Recognition of a PadR domain by an antibody Fv

The target was a bacterial protein containing the N-terminal domain of a PadR transcription regulator, and the sequence used may represent a single domain.

Target sequence: MDYKQEPLTPAVFYILLALSIKERHGYDIMKQVEADSHGQVKMGPGTLYGSIKRMLDVGLIVEVDNIKDSRRKFYSLTKKGQKYLSAEIKRYSEVVNLAKNRKLLGVGNLDFGV

Starting Fv, heavy chain (HC) and light chain (LC) variable domains: VH: QVQLQESGPGLVKPSETLSLTCTVSGFSIKSDDWHWVRQAPGKGLEWLGVIDDSGRADYNTPFTSRLTISVDTSKNQFSLKLSSVTAADTAVYYCARGDHVRGLHWGQGTLVTVSS VL: EIVLTQSPDFQSVTPKEKVTITCRASQSVSERLHWYQQKPDQSPKLLIKFADDLESGIPSRFSGSGSGTDFTLTINSLEAEDAATYYCQQNIFFPTTFGQGTKLEIK

A model of the two together, with the target as the first chain:
Amino acid sequence: MDYKQEPLTPAVFYILLALSIKERHGYDIMKQVEADSHGQVKMGPGTLYGSIKRMLDVGLIVEVDNIKDSRRKFYSLTKKGQKYLSAEIKRYSEVVNLAKNRKLLGVGNLDFGV
Amino acid sequence: QVQLQESGPGLVKPSETLSLTCTVSGFSIKSDDWHWVRQAPGKGLEWLGVIDDSGRADYNTPFTSRLTISVDTSKNQFSLKLSSVTAADTAVYYCARGDHVRGLHWGQGTLVTVSS
Amino acid sequence: EIVLTQSPDFQSVTPKEKVTITCRASQSVSERLHWYQQKPDQSPKLLIKFADDLESGIPSRFSGSGSGTDFTLTINSLEAEDAATYYCQQNIFFPTTFGQGTKLEIK
């Protein structure tokens, strides 16, 4: 597989981010995505499991056992998933650095305060 | 630094219950999974079971009828009881911290001998 | 239950040599395969987590590789202090299991 990746959708990014600290079942992922995105990324069960299925197929996540609920499937990051998450975080960091070099970070705040 | 220390009787009579406690220091028991593993003299590692902070446990199949793992979050401890022991249960017993994205971090181990 | 089979069971090795230990899983464990070193009369110590991530404080002569069913622990230049028993462990499905162990001794 080519190691260069296209930007992640917000849904894929926040799912990977939710799984970065622990294994989660689908409902827990949905809640964490909403919390981490401050309500800007909301997923219904159909959209969530559609994303999960595609991420399983691509190999970004894997099903695992967890004692929290033996009847629900839990998901964990793979190495590929970790690489994709890290690359996206780096991309965001580079965009922030670009904005900083163009002096954009302070200007927006002054436009509202004046 | 996180430390795990096993404690309990080093000698247990056959048919009685082996009881051990793991005391966790330097870290809260509430966030990770907590394991018991044993090793008979000169043998390999045998996973016994795991418990989380809410008291949910899973046991290795051979031990489901004899093993109970419990947790006391107020004391930052978790415990093992293995009933109806025989000489085959003589082993070093380890408690271990399981990070959900990492492997096991082990205590010092305590030898338990099952003998008349 | 996932069976982990290590090879070899035992190896007598000369210092400075490269040592390779394998772990084969009976079904895919993805990258959730970890390696431990156990010296005589000591508890196991985590060496490699998540197939290839070197644990902090572990010498760089240790490395791991593999994914799925076939995994390798490599010691690139054996030191006398590396005489120990090595175990692999999977934690993708319960019961979590260990390999039978590989004992390394110094000639």
């Amino acid at each position: 597989m080519d190691y260069k990746q296209e930007p992640l959708t917000p849904a894929v990014f926040y799912i990977l981010l939710a799984l970065s600290i622990k294994e989660r079942h689908g409902y827990d992922i949905m809640k964490q995505v909403e919390a981490d995105s401050h309500g800007q990324v909301k997923m219904g069960p159909g959209t969530l499991y559609g994303s999960i299925k595609r991420m399983l197929d691509v190999g970004l996540i894997v099903e695992v056992d967890n004692i929290k609920d033996s009847r629900r499937k839990f998901y964990s990051l793979t190495k590929k998933g970790q690489k994709y998450l890290s690359a996206e975080i780096k991309r965001y960091s580079e965009v922030v650095n670009l904005a900083k070099n163009r002096k954009l970070l302070g200007v927006g705040n002054l436009d509202f305060g004046v | 630094q996180v430390q795990l220390q096993e404690s309990g009787p080093g000698l247990v009579k056959p048919s009685e219950t082996l009881s051990l406690t793991c005391t966790v220091s330097g870290f809260s028991i509430k966030s990770d999974d907590w394991h018991w593993v044993r090793q008979a003299p000169g043998k390999g590692l045998e996973w016994l079971g795991v418990i989380d902070d809410s008291g949910r446990a899973d046991y290795n199949t051979p031990f489901t009828s004899r093993l109970t793992i419990s947790v006391d979050t107020s004391k930052n401890q978790f415990s093992l009881k293995l009933s109806s022991v025989t000489a085959a249960d003589t082993a070093v017993y380890y408690c271990a911290r399981g990070d959900h994205v990492r492997g096991l971090h082990w205590g010092q181990g305590t030898l338990v001998t099952v003998s008349s | 239950e996932i069976v982990l089979t290590q090879s070899p069971d035992f190896q007598s090795v000369t210092p400075k040599e490269k040592v390779t230990i394998t772990c084969r899983a009976s079904q895919s464990v993805s990258e959730r395969l970890h390696w431990y070193q156990q010296k005589p009369d000591q508890s196991p110590k985590l060496l490699i987590k998540f197939a290839d991530d070197l644990e902090s404080g572990i010498p760089s002569r240790f490395s791991g590789s593999g994914s799925g069913t076939d995994f390798t622990l490599t010691i690139n230049s054996l030191e006398a202090e590396d005489a120990a028993t090595y175990y692999c462990q999977q934690n993708i499905f319960f019961p979590t299991t260990f390999g039978q162990g590989t004992k390394l001794e110094i000639k």

The site comprised a target strand and loop running from Val62 to Lys68, a neighbouring segment from Ser76 to the helical Lys79, and a loop around Glu23. Antibody residues are marked HC or LC, and numbering is sequential along each chain. All structures and binding outcomes described here came from computation rather than experiment. Each trial tested a mutation on the parent, meaning the best design up to that point.

1. The LC Arg32Glu variant's predicted affinity for the target decreased sharply. In the parent, this CDR-L1 arginine formed a salt bridge with target Glu23, lay against Val64 and hydrogen-bonded to Ser76. The variant could not be placed reliably on the target. A shorter, negative side chain probably gave up those contacts and repelled Glu23.

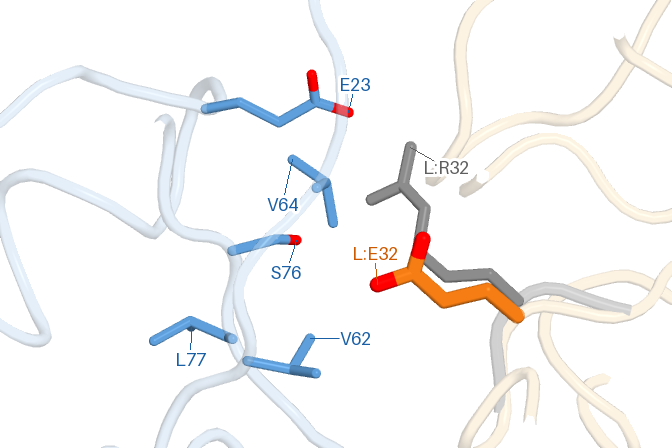
LC Arg32Glu laid onto the parent's pose, with the old side chain in gray, the new one in orange, and target residues including Glu23, Val64 and Ser76 in blue. Dashes in these pictures mark polar contacts in a single prediction; the description keeps to bonds found in a majority of the models.

2. Grafting LC Ser30Gln onto the parent greatly loosened its modelled grip. The CDR-L1 serine only grazed target Val62 and Thr78, and no dependable binding arrangement emerged with glutamine. So large a penalty at so light a contact suggested that the position had little room for a longer side chain.

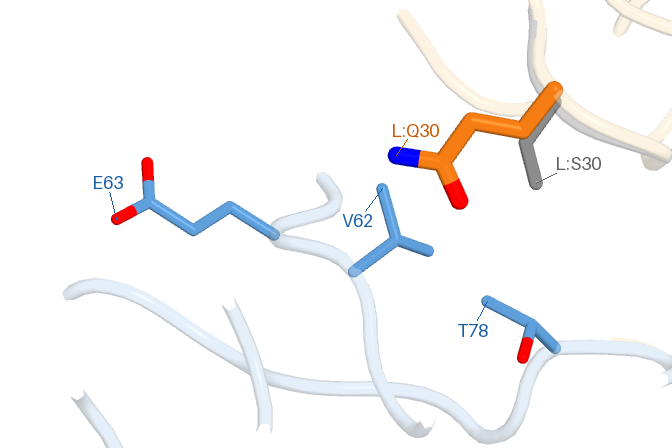
LC Ser30Gln laid onto the parent's pose, beside target Val62, Glu63 and Thr78.

3. Against the target, the HC Ile51Leu form was predicted to perform far worse than the parent. This CDR-H2 isoleucine made no persistent contact with the target, and the variant's placement was uncertain, so contacts did not explain the result. The isoleucine may have supported the loop from within, positioning its neighbours HC Val50 and HC Asp52.

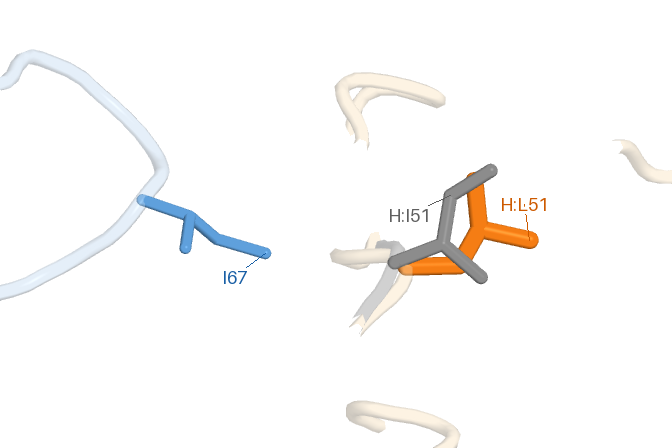
HC Ile51Leu superimposed on the parent's pose, with target Ile67.

4. With HC Ile51Met, predicted binding suffered severely. Again there was no direct contact to lose, and no reliable complex was obtained. Methionine and leucine are both hydrophobic and close to isoleucine in size, but neither branches at the beta carbon, which suggested that shape mattered here.

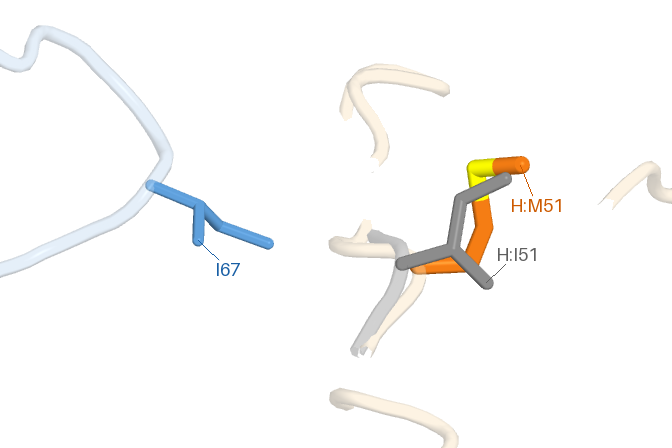
HC Ile51Met superimposed on the parent's pose, with target Ile67.

5. The LC Phe94Leu variant's computed affinity decreased. The CDR-L3 phenylalanine rested against target Asp65 and Asn66, while its backbone hydrogen-bonded to Asp65. The variant's contacts could not be assigned with confidence. Leucine could in principle make the same backbone bond, so loss of the broad aromatic surface was the likelier cause.

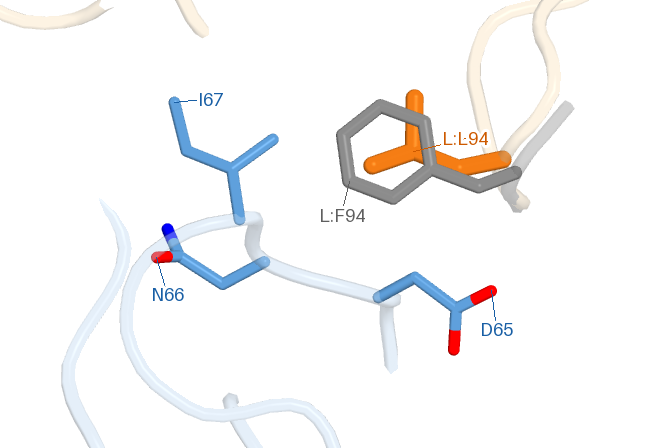
LC Phe94Leu beside target Asp65, Asn66 and Ile67.

6. Introducing LC Glu31Arg greatly weakened the parent's predicted hold on the target. The CDR-L1 glutamate lay along target Lys79 and hydrogen-bonded to its backbone, whereas the arginine variant found no well-defined position. Arginine cannot replace a carboxylate as a hydrogen-bond acceptor, and its positive charge was probably unwelcome beside the lysine.

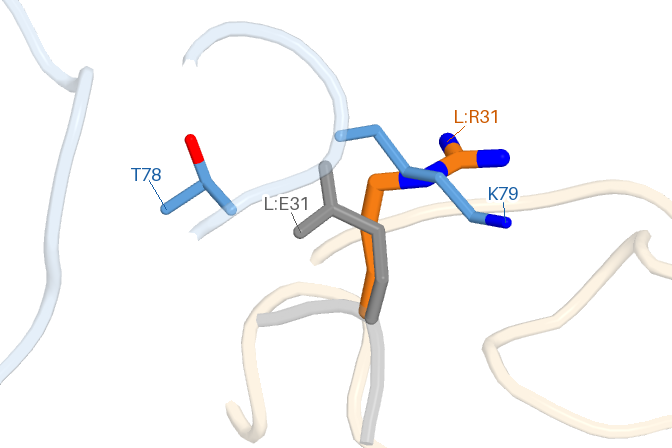
LC Glu31Arg laid onto the parent's pose, beside target Thr78 and Lys79.

7. The LC Ser30Pro form was computed to perform far worse than the parent. Serine's glancing contacts with target Val62 and Thr78 offered little explanation, and the variant gave no trustworthy complex. Proline restricts the backbone and removes its amide hydrogen. Taken with the glutamine result, this suggested that CDR-L1 needed a small residue here that left its conformation undisturbed.

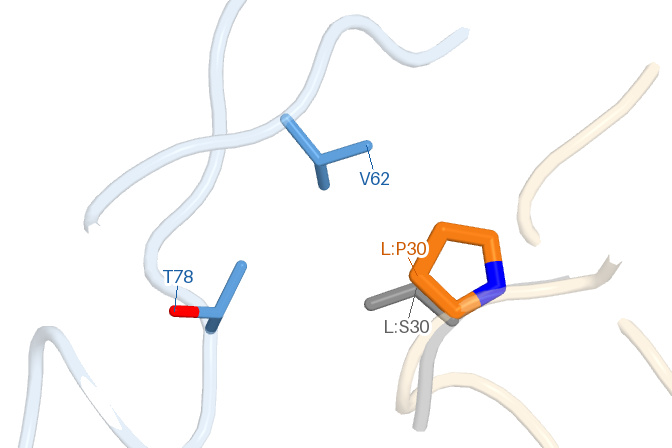
LC Ser30Pro laid onto the parent's pose, beside target Val62 and Thr78.

8. In the case of HC Asp52Lys, modelled binding suffered. The CDR-H2 aspartate contacted target Ile67 and Lys68 and formed a salt bridge with the latter. The variant's binding geometry was unresolved, but the mutation presumably turned that attraction into repulsion between lysines. The starting design was still the parent.

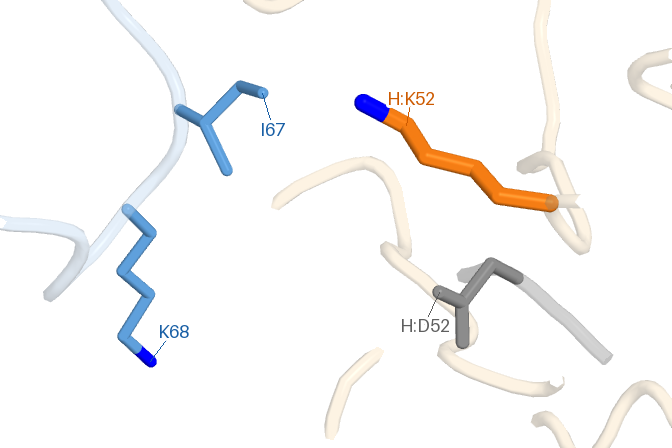
HC Asp52Lys beside target Ile67 and Lys68.

9. The HC Val101Lys variant's predicted affinity increased. Valine at this CDR-H3 position had no consistent target contact, whereas lysine hydrogen-bonded to the backbone of target Ser20 and leaned on Ile21. The adjacent HC His100 also gained contact with target Glu23. A long side chain ending in a hydrogen-bond donor apparently spanned a gap that valine could not. This variant became the parent.

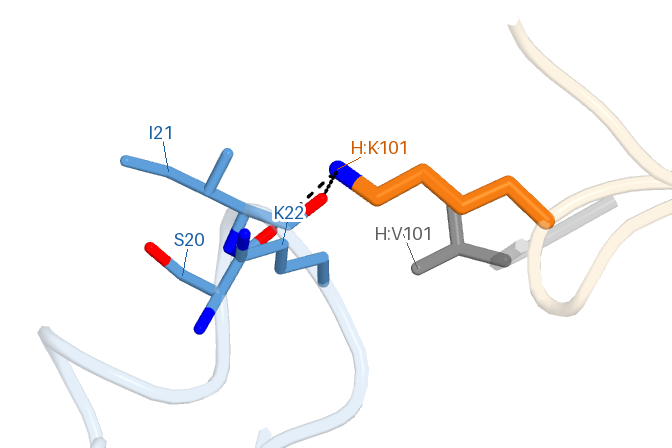
HC Val101Lys beside target Ser20, Ile21 and Lys22.

10. Grafting HC His100Tyr onto the parent greatly loosened its predicted grip, and the mutation was set aside. The histidine hydrogen-bonded to the backbone of target Ile21 and sat against Lys22 and Glu23. With tyrosine, the Fv could not be positioned with confidence. The larger ring may have crowded this target loop while failing to reproduce the hydrogen bond.

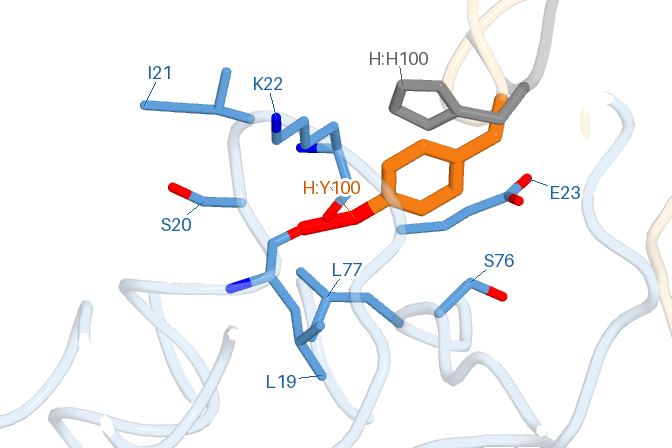
HC His100Tyr with target Leu19 to Glu23, Ser76 and Leu77.

11. Against the target, the LC Phe93Arg form was predicted to perform better than the parent. The CDR-L3 phenylalanine lay across target Glu63, Val64 and Asp65. Arginine kept the contact with Asp65 and added a hydrogen bond to the backbone of Glu63. A positive side chain probably suited this acidic stretch, although no salt bridge appeared. The mutation joined HC Val101Lys in the parent.

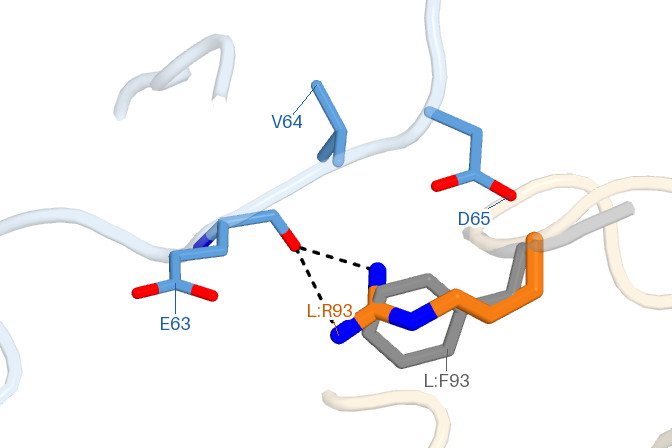
LC Phe93Arg beside target Glu63, Val64 and Asp65.

12. With the reversion HC Lys101Val, computed binding suffered. In the current parent, the lysine lay against target Glu23, formed a salt bridge with it and hydrogen-bonded to the backbone of Asp65. Valine merely brushed target Ile21. Although the lysine's partners differed from those in trial 9, both comparisons pointed to the value of a long, positive side chain, and it was retained.

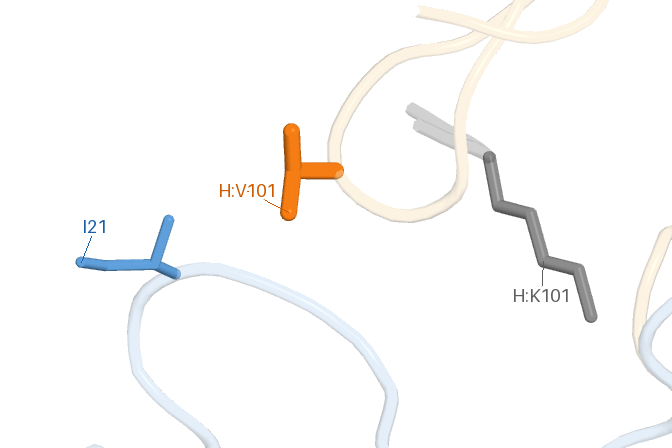
HC Lys101Val with target Ile21, the parent laid onto the variant's pose.

13. The HC Val50Met variant's predicted affinity fell steeply. Both residues at this CDR-H2 position pressed against target Ile67. The variant even gained packing between HC Asp58 and target Ile67, and a hydrogen bond from HC Lys101 to the backbone of target Ser20. The contacts thus did not account for the loss, though compact valine may have fitted better than flexible methionine. Valine was kept.

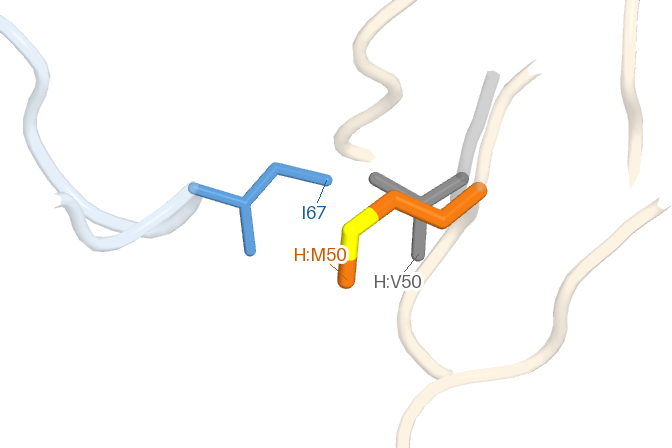
HC Val50Met beside target Ile67.

14. Placing LC Phe50Gln in the parent left its modelled grip essentially unchanged. Both CDR-L2 residues hydrogen-bonded to target Lys79 through their own backbone, which may explain the tolerance, and glutamine also packed against that lysine. Elsewhere, HC His100 gained contact with target Val64 and hydrogen bonds to Glu23 and the Asp65 backbone, while LC Arg32 lost its salt bridge to target Glu23. The mutation was not carried forward.

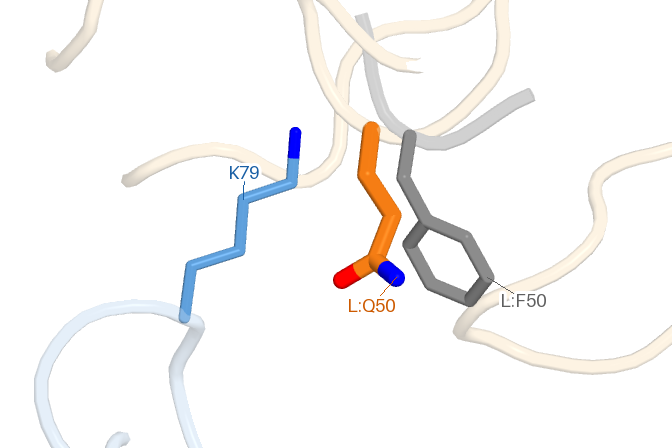
LC Phe50Gln beside target Lys79.

15. The HC Asp58Ala form was predicted to perform better than the parent, and was adopted. Aspartate and alanine alike only skimmed target Ile67 from CDR-H2, so local contacts did not explain the gain. Farther away, LC Arg32 lost its salt bridge to target Glu23 but gained a hydrogen bond to the Leu77 backbone, and LC Arg93 gained packing against target Glu63. Removing a charge near the hydrophobic Ile67 may have lowered the cost of excluding water there.

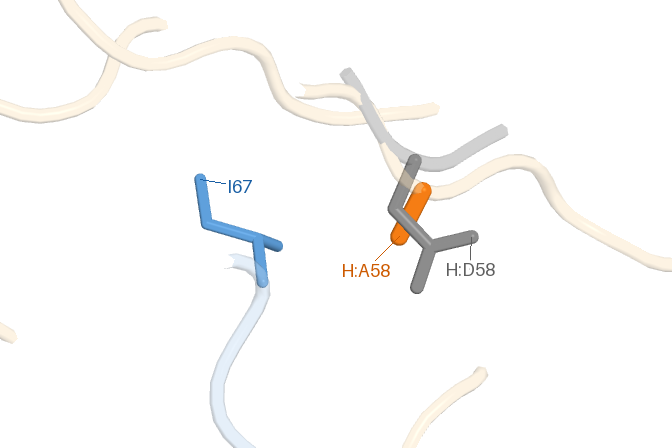
HC Asp58Ala beside target Ile67.

The best design overall carried HC Asp58Ala, HC Val101Lys and LC Phe93Arg. It was predicted to bind far better than the starting Fv, and its interface was modelled with moderate confidence.

Final sequence: VH: QVQLQESGPGLVKPSETLSLTCTVSGFSIKSDDWHWVRQAPGKGLEWLGVIDDSGRAAYNTPFTSRLTISVDTSKNQFSLKLSSVTAADTAVYYCARGDHKRGLHWGQGTLVTVSS VL: EIVLTQSPDFQSVTPKEKVTITCRASQSVSERLHWYQQKPDQSPKLLIKFADDLESGIPSRFSGSGSGTDFTLTINSLEAEDAATYYCQQNIRFPTTFGQGTKLEIK

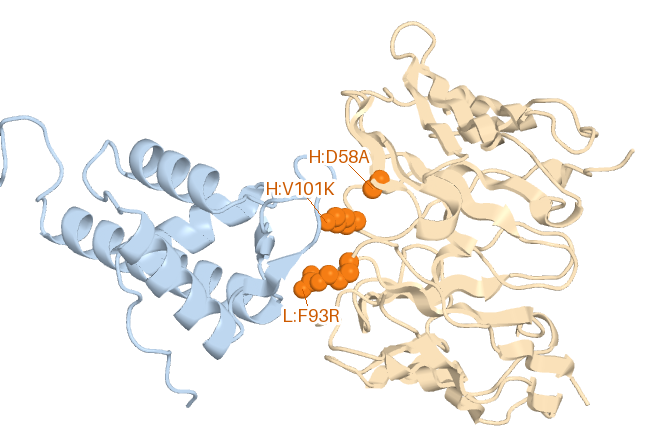
The whole final complex, with the target in pale blue, the Fv in pale orange and the side chains that differ from the start as orange spheres.

Taken together, the predictions favoured a binder that matched the target's charge patch by patch. Target lysines were met by acids: HC Asp52 and HC Asp53 at Lys68, and LC Glu31, LC Asp52 and LC Asp53 around Lys79. The acidic region of target Glu23, Glu63 and Asp65 was best served by long, positive hydrogen-bond donors, HC Lys101 and LC Arg93. Nearby, LC Arg32 bonded to target Ser76 and the Leu77 backbone, and its salt bridge appeared dispensable.

Shape appeared to matter as well. Around target Ile67, the predictions favoured compact HC Val50, small and uncharged HC Ala58, and aromatic LC Phe94. Hydrophobic LC Ile92 covered target Val62 and Val64, and its backbone, like that of LC Phe94, bonded to target Asp65. LC position 50 accepted either phenylalanine or glutamine. The predictions disfavoured charge reversal at LC Glu31, LC Arg32 or HC Asp52, the larger side chains tried at HC Val50 and HC His100, and the replacements tried at LC Ser30 and HC Ile51, even though those two residues had little or no contact with the target.